# Editing a minibinder against MraZ

The target is the transcriptional regulator MraZ from Eubacteriales.

Target sequence: MYGEFEHTIDSKGRMNFPAKLREELGEHFYISKTIGESCLTVHTEQSWNDLRESLRGKPTKVRLPLERFLFGGACEAEPDKQGRIAIAPALRAYAGLTSEVVVVGMDDHAEIWDKAAYIAYTESVSAEDIAALAEEIGI

Starting minibinder: SELAMLRAIYRRAMRYYAQLVRRLKRLLRNGGDDSAEEIERLIAAIRRVRAVIHQLRRLIRELEAQ

This is the structural model for those sequences.
Amino acid sequence: MYGEFEHTIDSKGRMNFPAKLREELGEHFYISKTIGESCLTVHTEQSWNDLRESLRGKPTKVRLPLERFLFGGACEAEPDKQGRIAIAPALRAYAGLTSEVVVVGMDDHAEIWDKAAYIAYTESVSAEDIAALAEEIGI
Amino acid sequence: SELAMLRAIYRRAMRYYAQLVRRLKRLLRNGGDDSAEEIERLIAAIRRVRAVIHQLRRLIRELEAQ
């Protein structure tokens, strides 16, 4: 899934979710924290189940903290009649979401970012970083 | 044009990102304790590629708005 969509979150923590991305995510999709990033990940049901399965083979010392981080705060997205989803306060606090957010498609998942945080994140990338990647991928 | 070049890099970067993620998923599923170093390198590469992808998306949008 692809694209970048600007939205607002209302006073109840609800936002419209892009219809184009909802079509690709399917009937059931899940929102979690993102390991190592200050954004939220929006998972398909299949990728959510795959993530759970991938942790089963890990030692308990690694698995339990990851499960608490990923699953303890996660929620199933239930769009209302207007296509709005509620983002739990704990998830909004984790990602630092204010009223303005960006939803970004990243192939097999979507991401929800605070707009100001997203701009700062992208501004940290130099022209040299872009050139290095282009060389690495053979462009 | 600059826009066409950025779009080409963006499309290729998205494919590369998908390849890295698939490789990481395979290592997490099938790898033993001795794959930890490769997993760390993959996670670092994924973070770097993600950051560039997001900046490319922003640059493309800015040029499209002109």

Every structure and binding outcome described here comes from computational prediction, not from measurement.

## Helix 1 and the target's C-terminal tail

The first candidate carries Y16R. In binder helix 1, Tyr16 rests against the target's Leu133, Glu136 and Ile137 and hydrogen-bonds to Glu136. For this variant, we'd expect weaker binding than for the starting design, which remains the incumbent, the best design so far. Arg16 keeps only the Ile137 contact, which suggests that a flexible, charged chain replaces the ring's packing poorly.

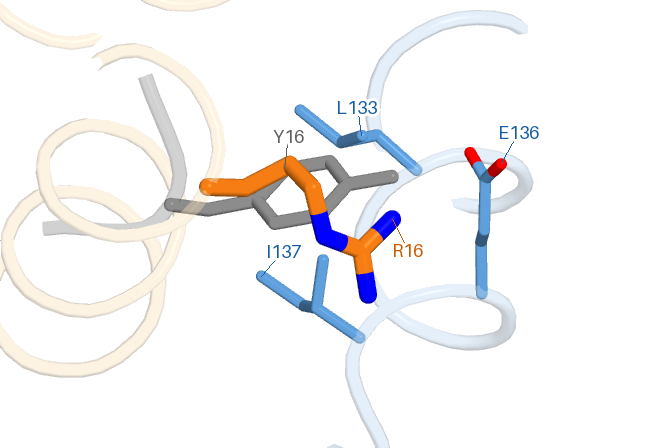
Y16R beside target Leu133, Glu136 and Ile137, with the old side chain in gray, the new one in orange and target residues in blue. The close-ups each come from a single predicted structure, whose polar contacts are dashed; the text counts only contacts that most of the models share.

Next come L6Y and A8L, both in helix 1. Leu6 has no stable partner on the target, and Ala8 only grazes its Ile139. According to the prediction, this candidate binds better than the incumbent, and both edits are kept. Tyr6 also lacks a partner, but Leu8 settles against Ile139, and binder Arg47 gains packing and a hydrogen bond at target Gly36. Added hydrophobic contact is a plausible cause, though neither edit is tested alone.

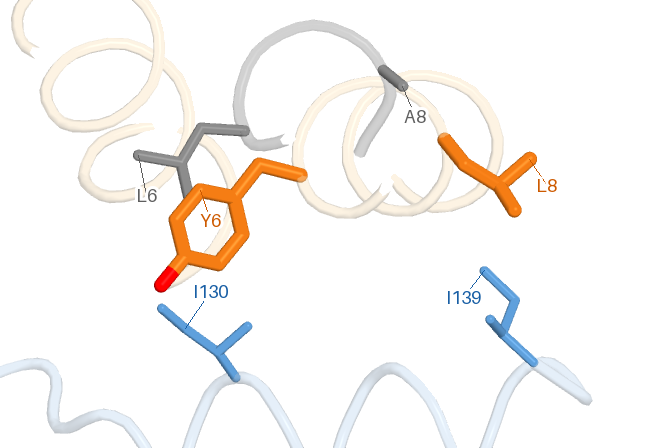
A8L and L6Y, shown with target Ile130 and Ile139.

## Both helices and the target's acidic residues

Q55K changes a helix 2 glutamine that lies against target Thr122 and Val125. The edit is predicted to improve binding and is carried forward. Lys55 keeps both contacts and adds a hydrogen bond to the Thr122 backbone. Its positive charge may suit the neighborhood of the target's Glu123, although no salt bridge appears.

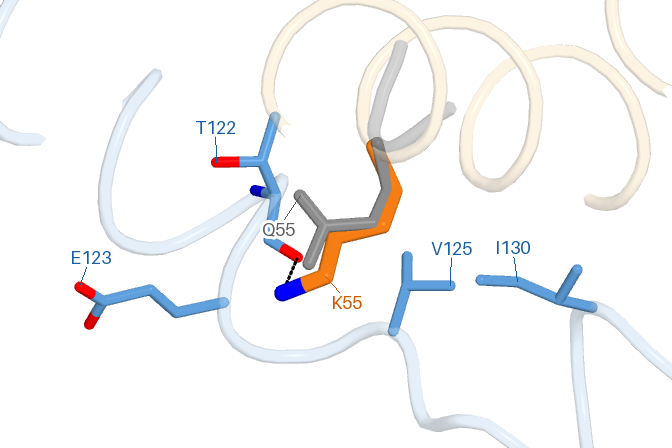
Q55K beside target Thr122, Glu123, Val125 and Ile130.

The next candidate pairs M14W with Y16R in helix 1. Met14 touches target Asp107, while Tyr16 meets Leu133, Glu136 and Ile137. The pair appears inconsequential for predicted binding, so the incumbent stays. Trp14 covers target Met106 and Asp107, and Arg16 touches Ile137 and forms a salt bridge with Glu136. Contacts gained at target Lys58 and Ile35 may be offset as binder Ile53 and Arg57 let go of the Val104 to Met106 stretch.

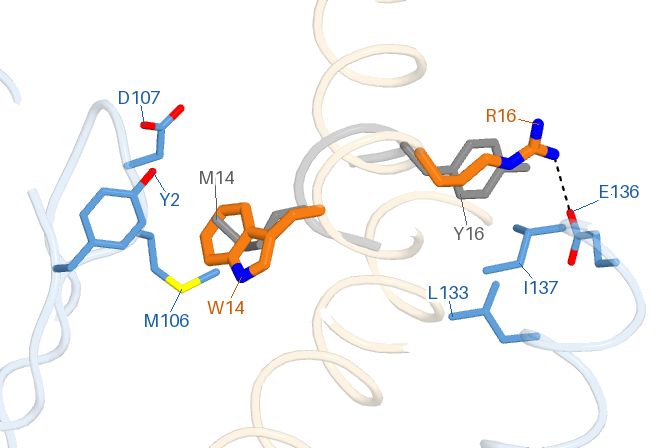
M14W and Y16R with target Tyr2, Met106, Asp107, Leu133, Glu136 and Ile137.

Y16W replaces the same tyrosine, alongside N30H at the end of helix 1, where Asn30 brushes target Lys58. We'd expect binding on par with the incumbent's, and neither edit is kept. Trp16 touches only target Ile137, and His30 has no lasting contact. The contacts do not explain why losing the tyrosine's other interactions seems to cost nothing.

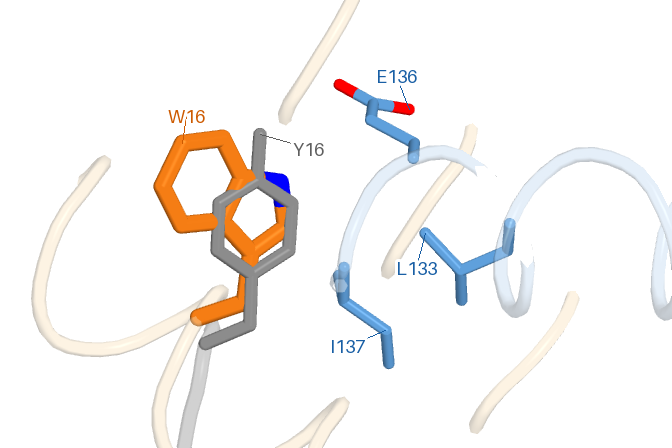
Y16W near target Leu133, Glu136 and Ile137.

R50E reverses a charge in helix 2, where Arg50 forms salt bridges with target Glu37 and Glu111. The prediction has this candidate binding worse than the incumbent, and it is dropped. Both bridges vanish, and Glu50 sits close to Glu111. Lost attraction and added repulsion likely outweigh new helix 1 contacts with target Tyr2, Met106 and Asp108.

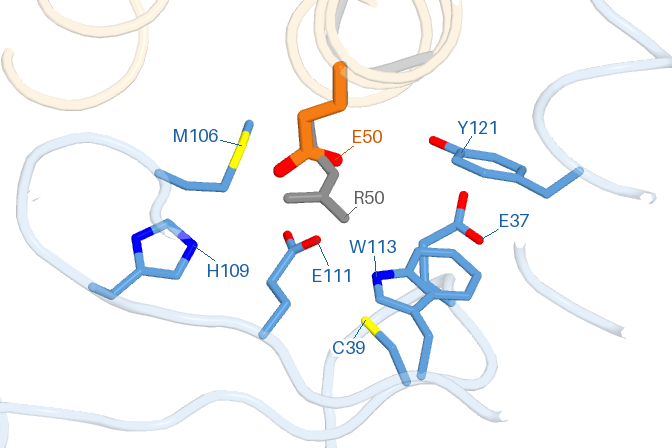
R50E among target Glu37, Cys39, Met106, His109, Glu111, Trp113 and Tyr121.

Y16R and Y17R replace neighboring helix 1 tyrosines, the first against target Leu133, Glu136 and Ile137, the second against His109. Together they are predicted to improve binding, and both join the incumbent. Arg16 touches only Ile137, while Arg17 forms a salt bridge with target Asp108. Farther along, binder Leu28 trades its hydrogen bond to target Lys58 for one to Arg63 and meets Leu55, while binder Arg29 bonds backbone to backbone with target Ser54. Since Y16R alone looked unfavorable, the new bridge and this shift are plausible causes, but Y17R is not tested separately.

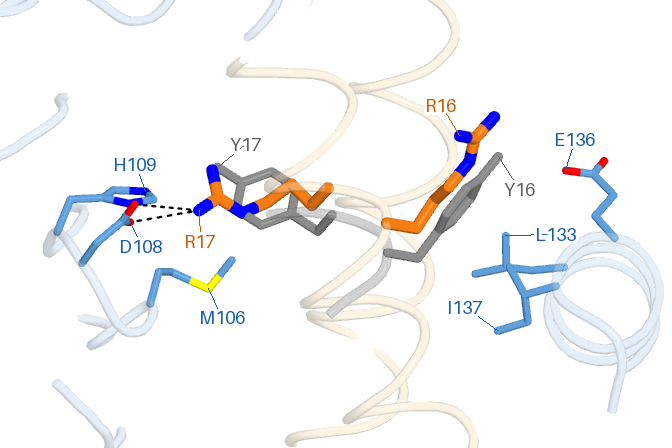
Y16R and Y17R with target Met106, Asp108, His109, Leu133, Glu136 and Ile137.

## Packing near the two ends of the target chain

Y10W enlarges a helix 1 ring that leans on target Tyr2. The edit appears to have no real effect on modelled binding and is not adopted. Trp10 leans on the same residue, so either aromatic ring seems adequate.

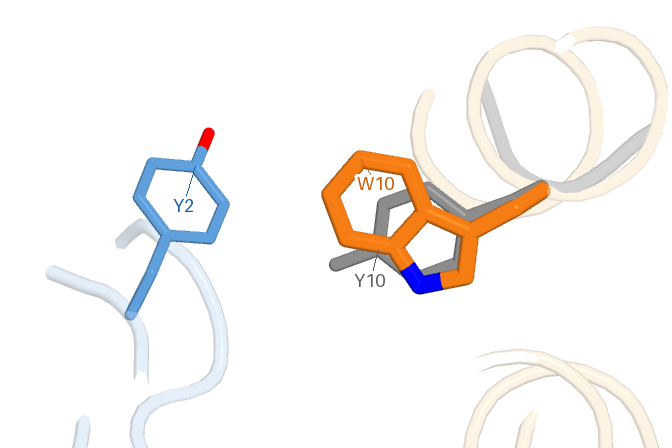
Y10W next to target Tyr2.

V52I adds a carbon to a helix 2 valine nestled against target Asp129, Ile130 and Leu133. We'd expect this candidate to bind about as well as the incumbent, which stays. Ile52 has the same partners, suggesting that the extra bulk finds nothing new to cover. Elsewhere, binder Arg58 gains a hydrogen bond to target Thr122, while binder Arg16, Arg29 and Gly31 lose interactions.

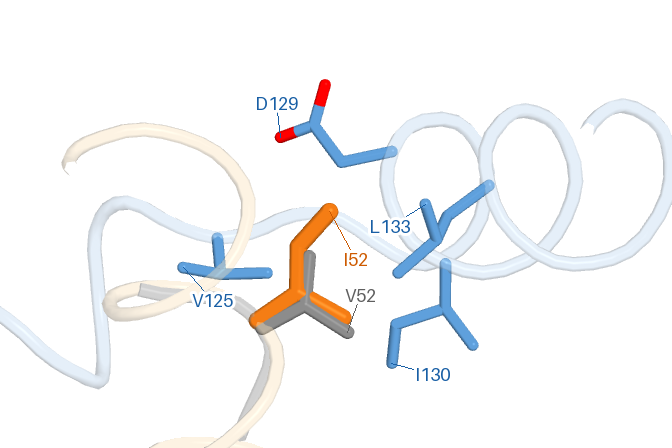
V52I among target Val125, Asp129, Ile130 and Leu133.

Y10R and K55L come together. Binder Tyr10 rests on target Tyr2, and binder Lys55 lies against Thr122 and Val125, hydrogen-bonding to the Thr122 backbone. According to the prediction, the candidate binds far worse than the incumbent and is discarded. Arg10 holds no stable contact, and Leu55 leaves Thr122 to lie against target Val125, Ser126 and Ile130. Losing the aromatic packing, the lysine's polar interactions or both could account for the drop.

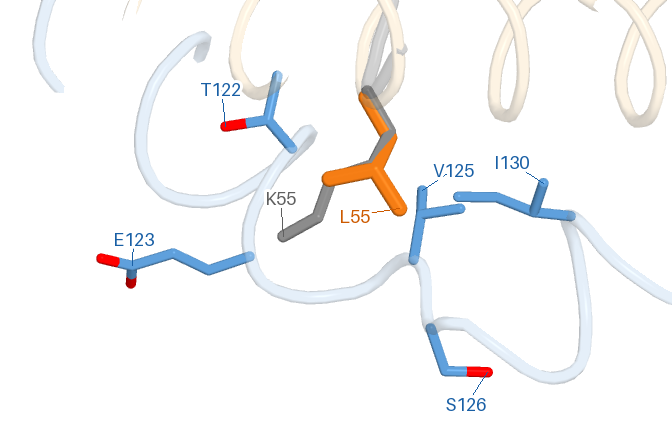
K55L with target Thr122, Glu123, Val125, Ser126 and Ile130.

## The basic side chains of helix 2 and their surroundings

R57F and R58K alter adjacent helix 2 arginines. Arg57 touches target Tyr2 and Val104 and hydrogen-bonds to the Gly3 and Gly105 backbones. Arg58 forms a salt bridge with target Glu4 and lies along Tyr118 and Thr122. The edits are predicted to make no difference to binding and are set aside. Phe57 spreads over Tyr2, Gly3 and Glu4, while Lys58 scarcely reaches Thr122. Ring packing may make up for the lost polar contacts.

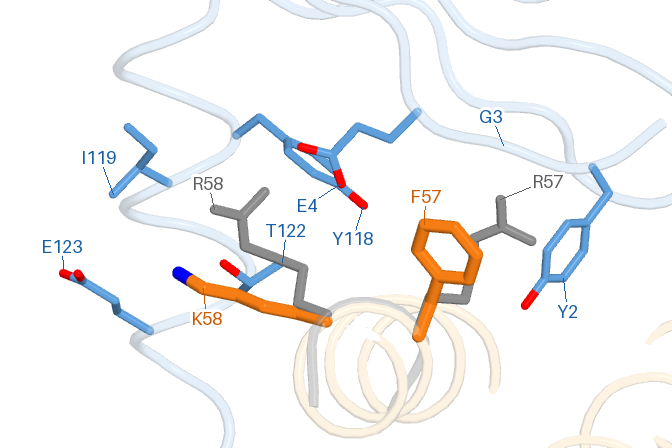
R57F and R58K with target Tyr2, Gly3, Glu4, Tyr118, Ile119, Thr122 and Glu123.

The next candidate carries R29Y in helix 1 and R47Y in helix 2. Arg29 hydrogen-bonds through its backbone to target Ser54 and Arg63, and Arg47 bonds to the target's Gly36 backbone. The pair appears detrimental to predicted binding, so the incumbent stands. Tyr47 bonds to the backbones of both Ile35 and Gly36, but Tyr29 only skims target Glu53, Ser54 and Lys58. Binder Leu28 and Gly31 also lose their bonds to Arg63, so loosening around the binder's turn may be responsible.

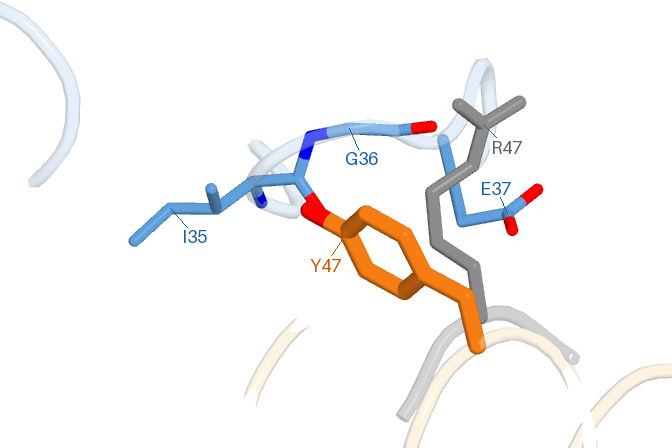
R47Y beside target Ile35, Gly36 and Glu37.

A13G accompanies K55R. In helix 1, Ala13 lightly touches target Leu133 and Ile137, while binder Lys55 engages Thr122 and Val125. We'd expect binding to match the incumbent's, and neither edit is retained. Gly13 stays in marginal contact. Arg55 keeps the lysine's packing and exchanges its hydrogen bond for a salt bridge to target Glu123, consistent with either basic side chain suiting this site.

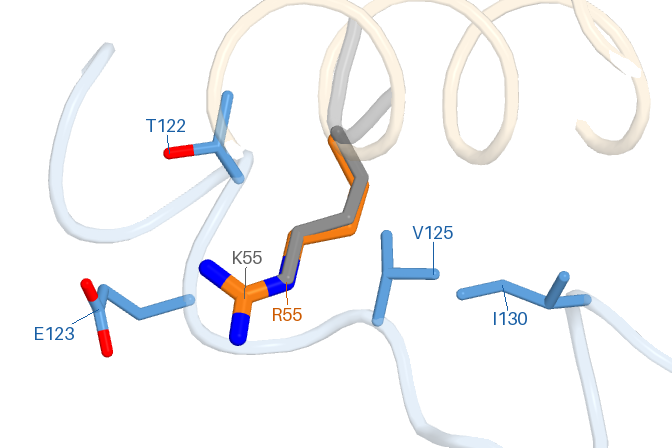
K55R with target Thr122, Glu123, Val125 and Ile130.

M14W is now combined with K55Q. Binder Met14 lies on target Met106 and Asp107, and binder Lys55 on Thr122 and Val125. The candidate is predicted to bind far worse than the incumbent and is dropped. Trp14 adds target Tyr2, and Gln55 keeps both the packing and the Thr122 hydrogen bond, but binder Leu28 and Arg29 lose interactions with target Ser54, Leu55 and Arg63. The missing charge may matter, given the earlier Q55K result, though the loss cannot be assigned to one edit.

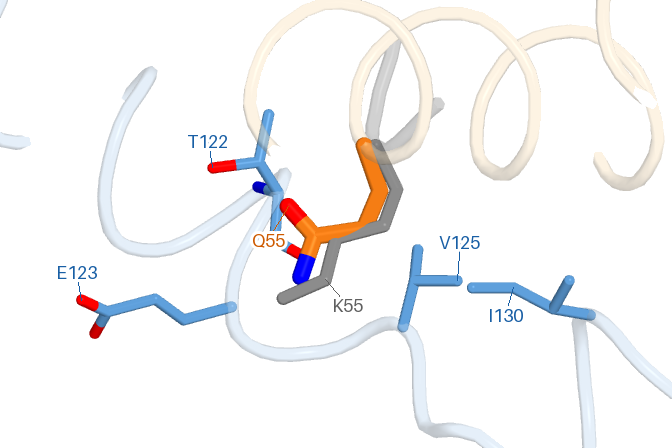
K55Q near target Thr122, Glu123, Val125 and Ile130.

R47Y and R58I both fall in helix 2, where Arg47 holds target Gly36 and Arg58 engages Glu4, Tyr118 and Thr122. They are expected to impair binding and are not kept. Tyr47 bonds to the target's Ile35 backbone instead, and Ile58 retains the packing but cannot bridge to Glu4. Removing positive charge beside an acidic surface may contribute, as may the contacts again lost by binder Leu28 and Arg29.

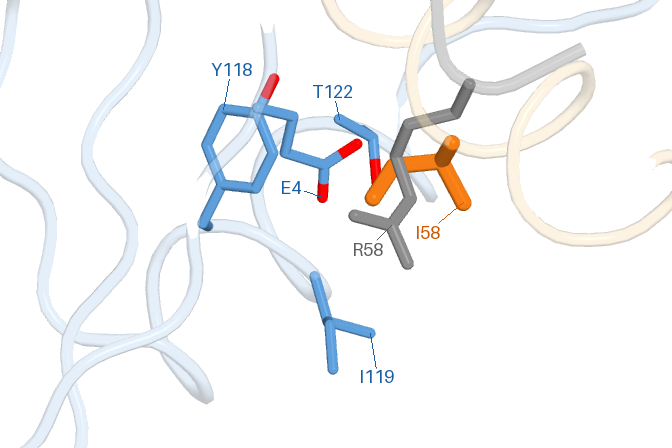
R58I with target Glu4, Tyr118, Ile119 and Thr122.

## Alanines facing the target's C-terminal helices

A51L is paired with R58Y in helix 2. Ala51 sits against target Tyr121 and hydrogen-bonds to it through the backbone, while Arg58 meets Glu4, Tyr118 and Thr122. The combination appears strongly detrimental to modelled binding, leaving the incumbent in place. Leu51 keeps Tyr121 and adds target Val125, but Tyr58 finds no steady partner. Binder Leu8 and Ile9 also come away from target Ile139, so the added bulk may change how the helices sit.

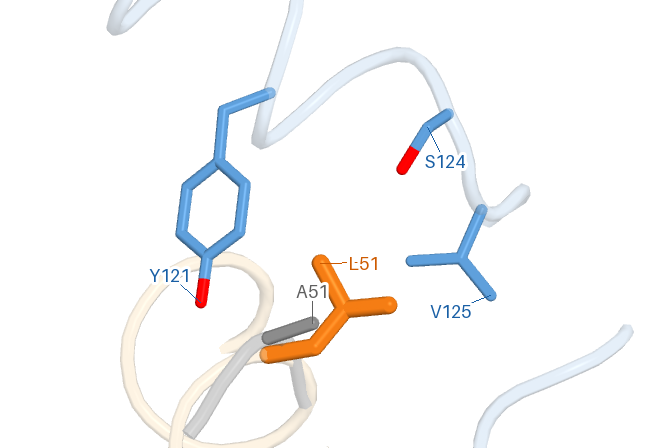
A51L beside target Tyr121, Ser124 and Val125.

A13F in helix 1 comes with R61H in helix 2. Ala13 grazes target Leu133 and Ile137, and Arg61 forms a salt bridge with target Glu4. We'd expect weaker binding than the incumbent's, and the edits are dropped. Phe13 presses against target Leu133, Ala134, Ile137 and Ile139, but binder Leu8, Ile9 and Arg12 lose packing there, and His61 hardly reaches Glu4. The ring may displace its neighbors, or the lost bridge may be the main cost.

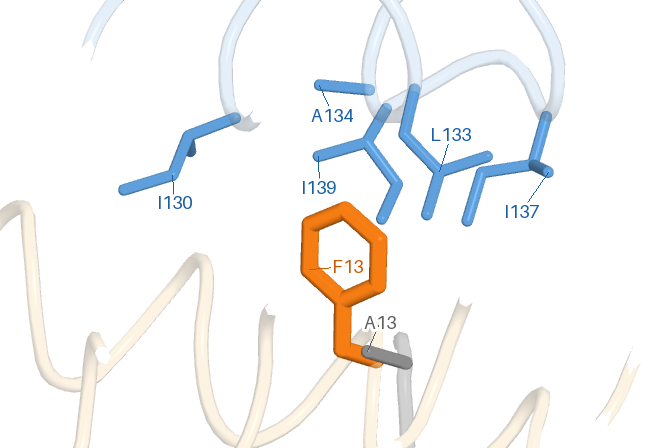
A13F among target Ile130, Leu133, Ala134, Ile137 and Ile139.

## The whole interface

The best design overall carries L6Y, A8L, Y16R, Y17R and Q55K. It is predicted to bind far better than the starting design, and its interface is modelled with confidence.

Final sequence: SELAMYRLIYRRAMRRRAQLVRRLKRLLRNGGDDSAEEIERLIAAIRRVRAVIHKLRRLIRELEAQ

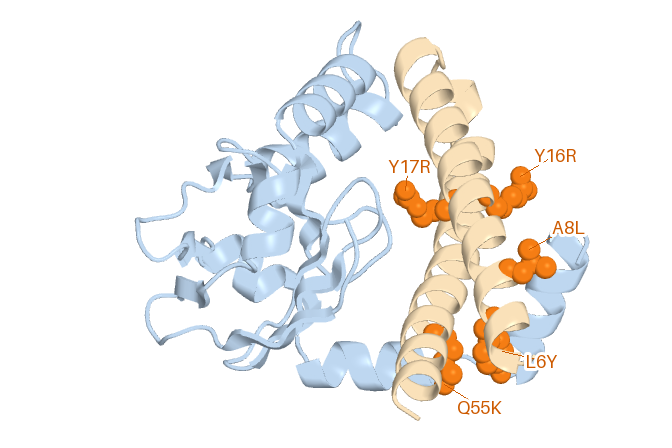
The final complex, with the target in pale blue, the binder in pale orange and the side chains changed from the start as orange spheres.

The predictions favor positive charge facing MraZ's acidic residues. The clearest evidence, from single edits, supports binder Arg50 against target Glu37 and Glu111, and binder Lys55 near target Thr122 and Glu123, where arginine also seems acceptable. Paired edits more tentatively support binder Arg17 against target Asp108, and binder Arg58 and Arg61 against target Glu4.

They also favor moderately sized hydrophobic side chains along the target's C-terminal helix and tail, supplied by binder Leu8, Ile9, Val49, Val52 and Leu56, plus an aromatic ring at binder position 10 against target Tyr2. Binder Ile53 and His54 cover target Met106, with His54 also hydrogen-bonding to Glu111 and Tyr118, though neither position is tested by an edit.

The predictions argue against an acid at binder position 50 or a neutral residue at 55. With less certainty, they discourage bulky replacements for binder Ala13 and Ala51, tyrosine at 47, and combinations that pull the turn near binder Leu28 away from target Leu55 and Arg63. New contacts at an edited position often come with losses elsewhere, so each edit is best judged across the whole modelled interface.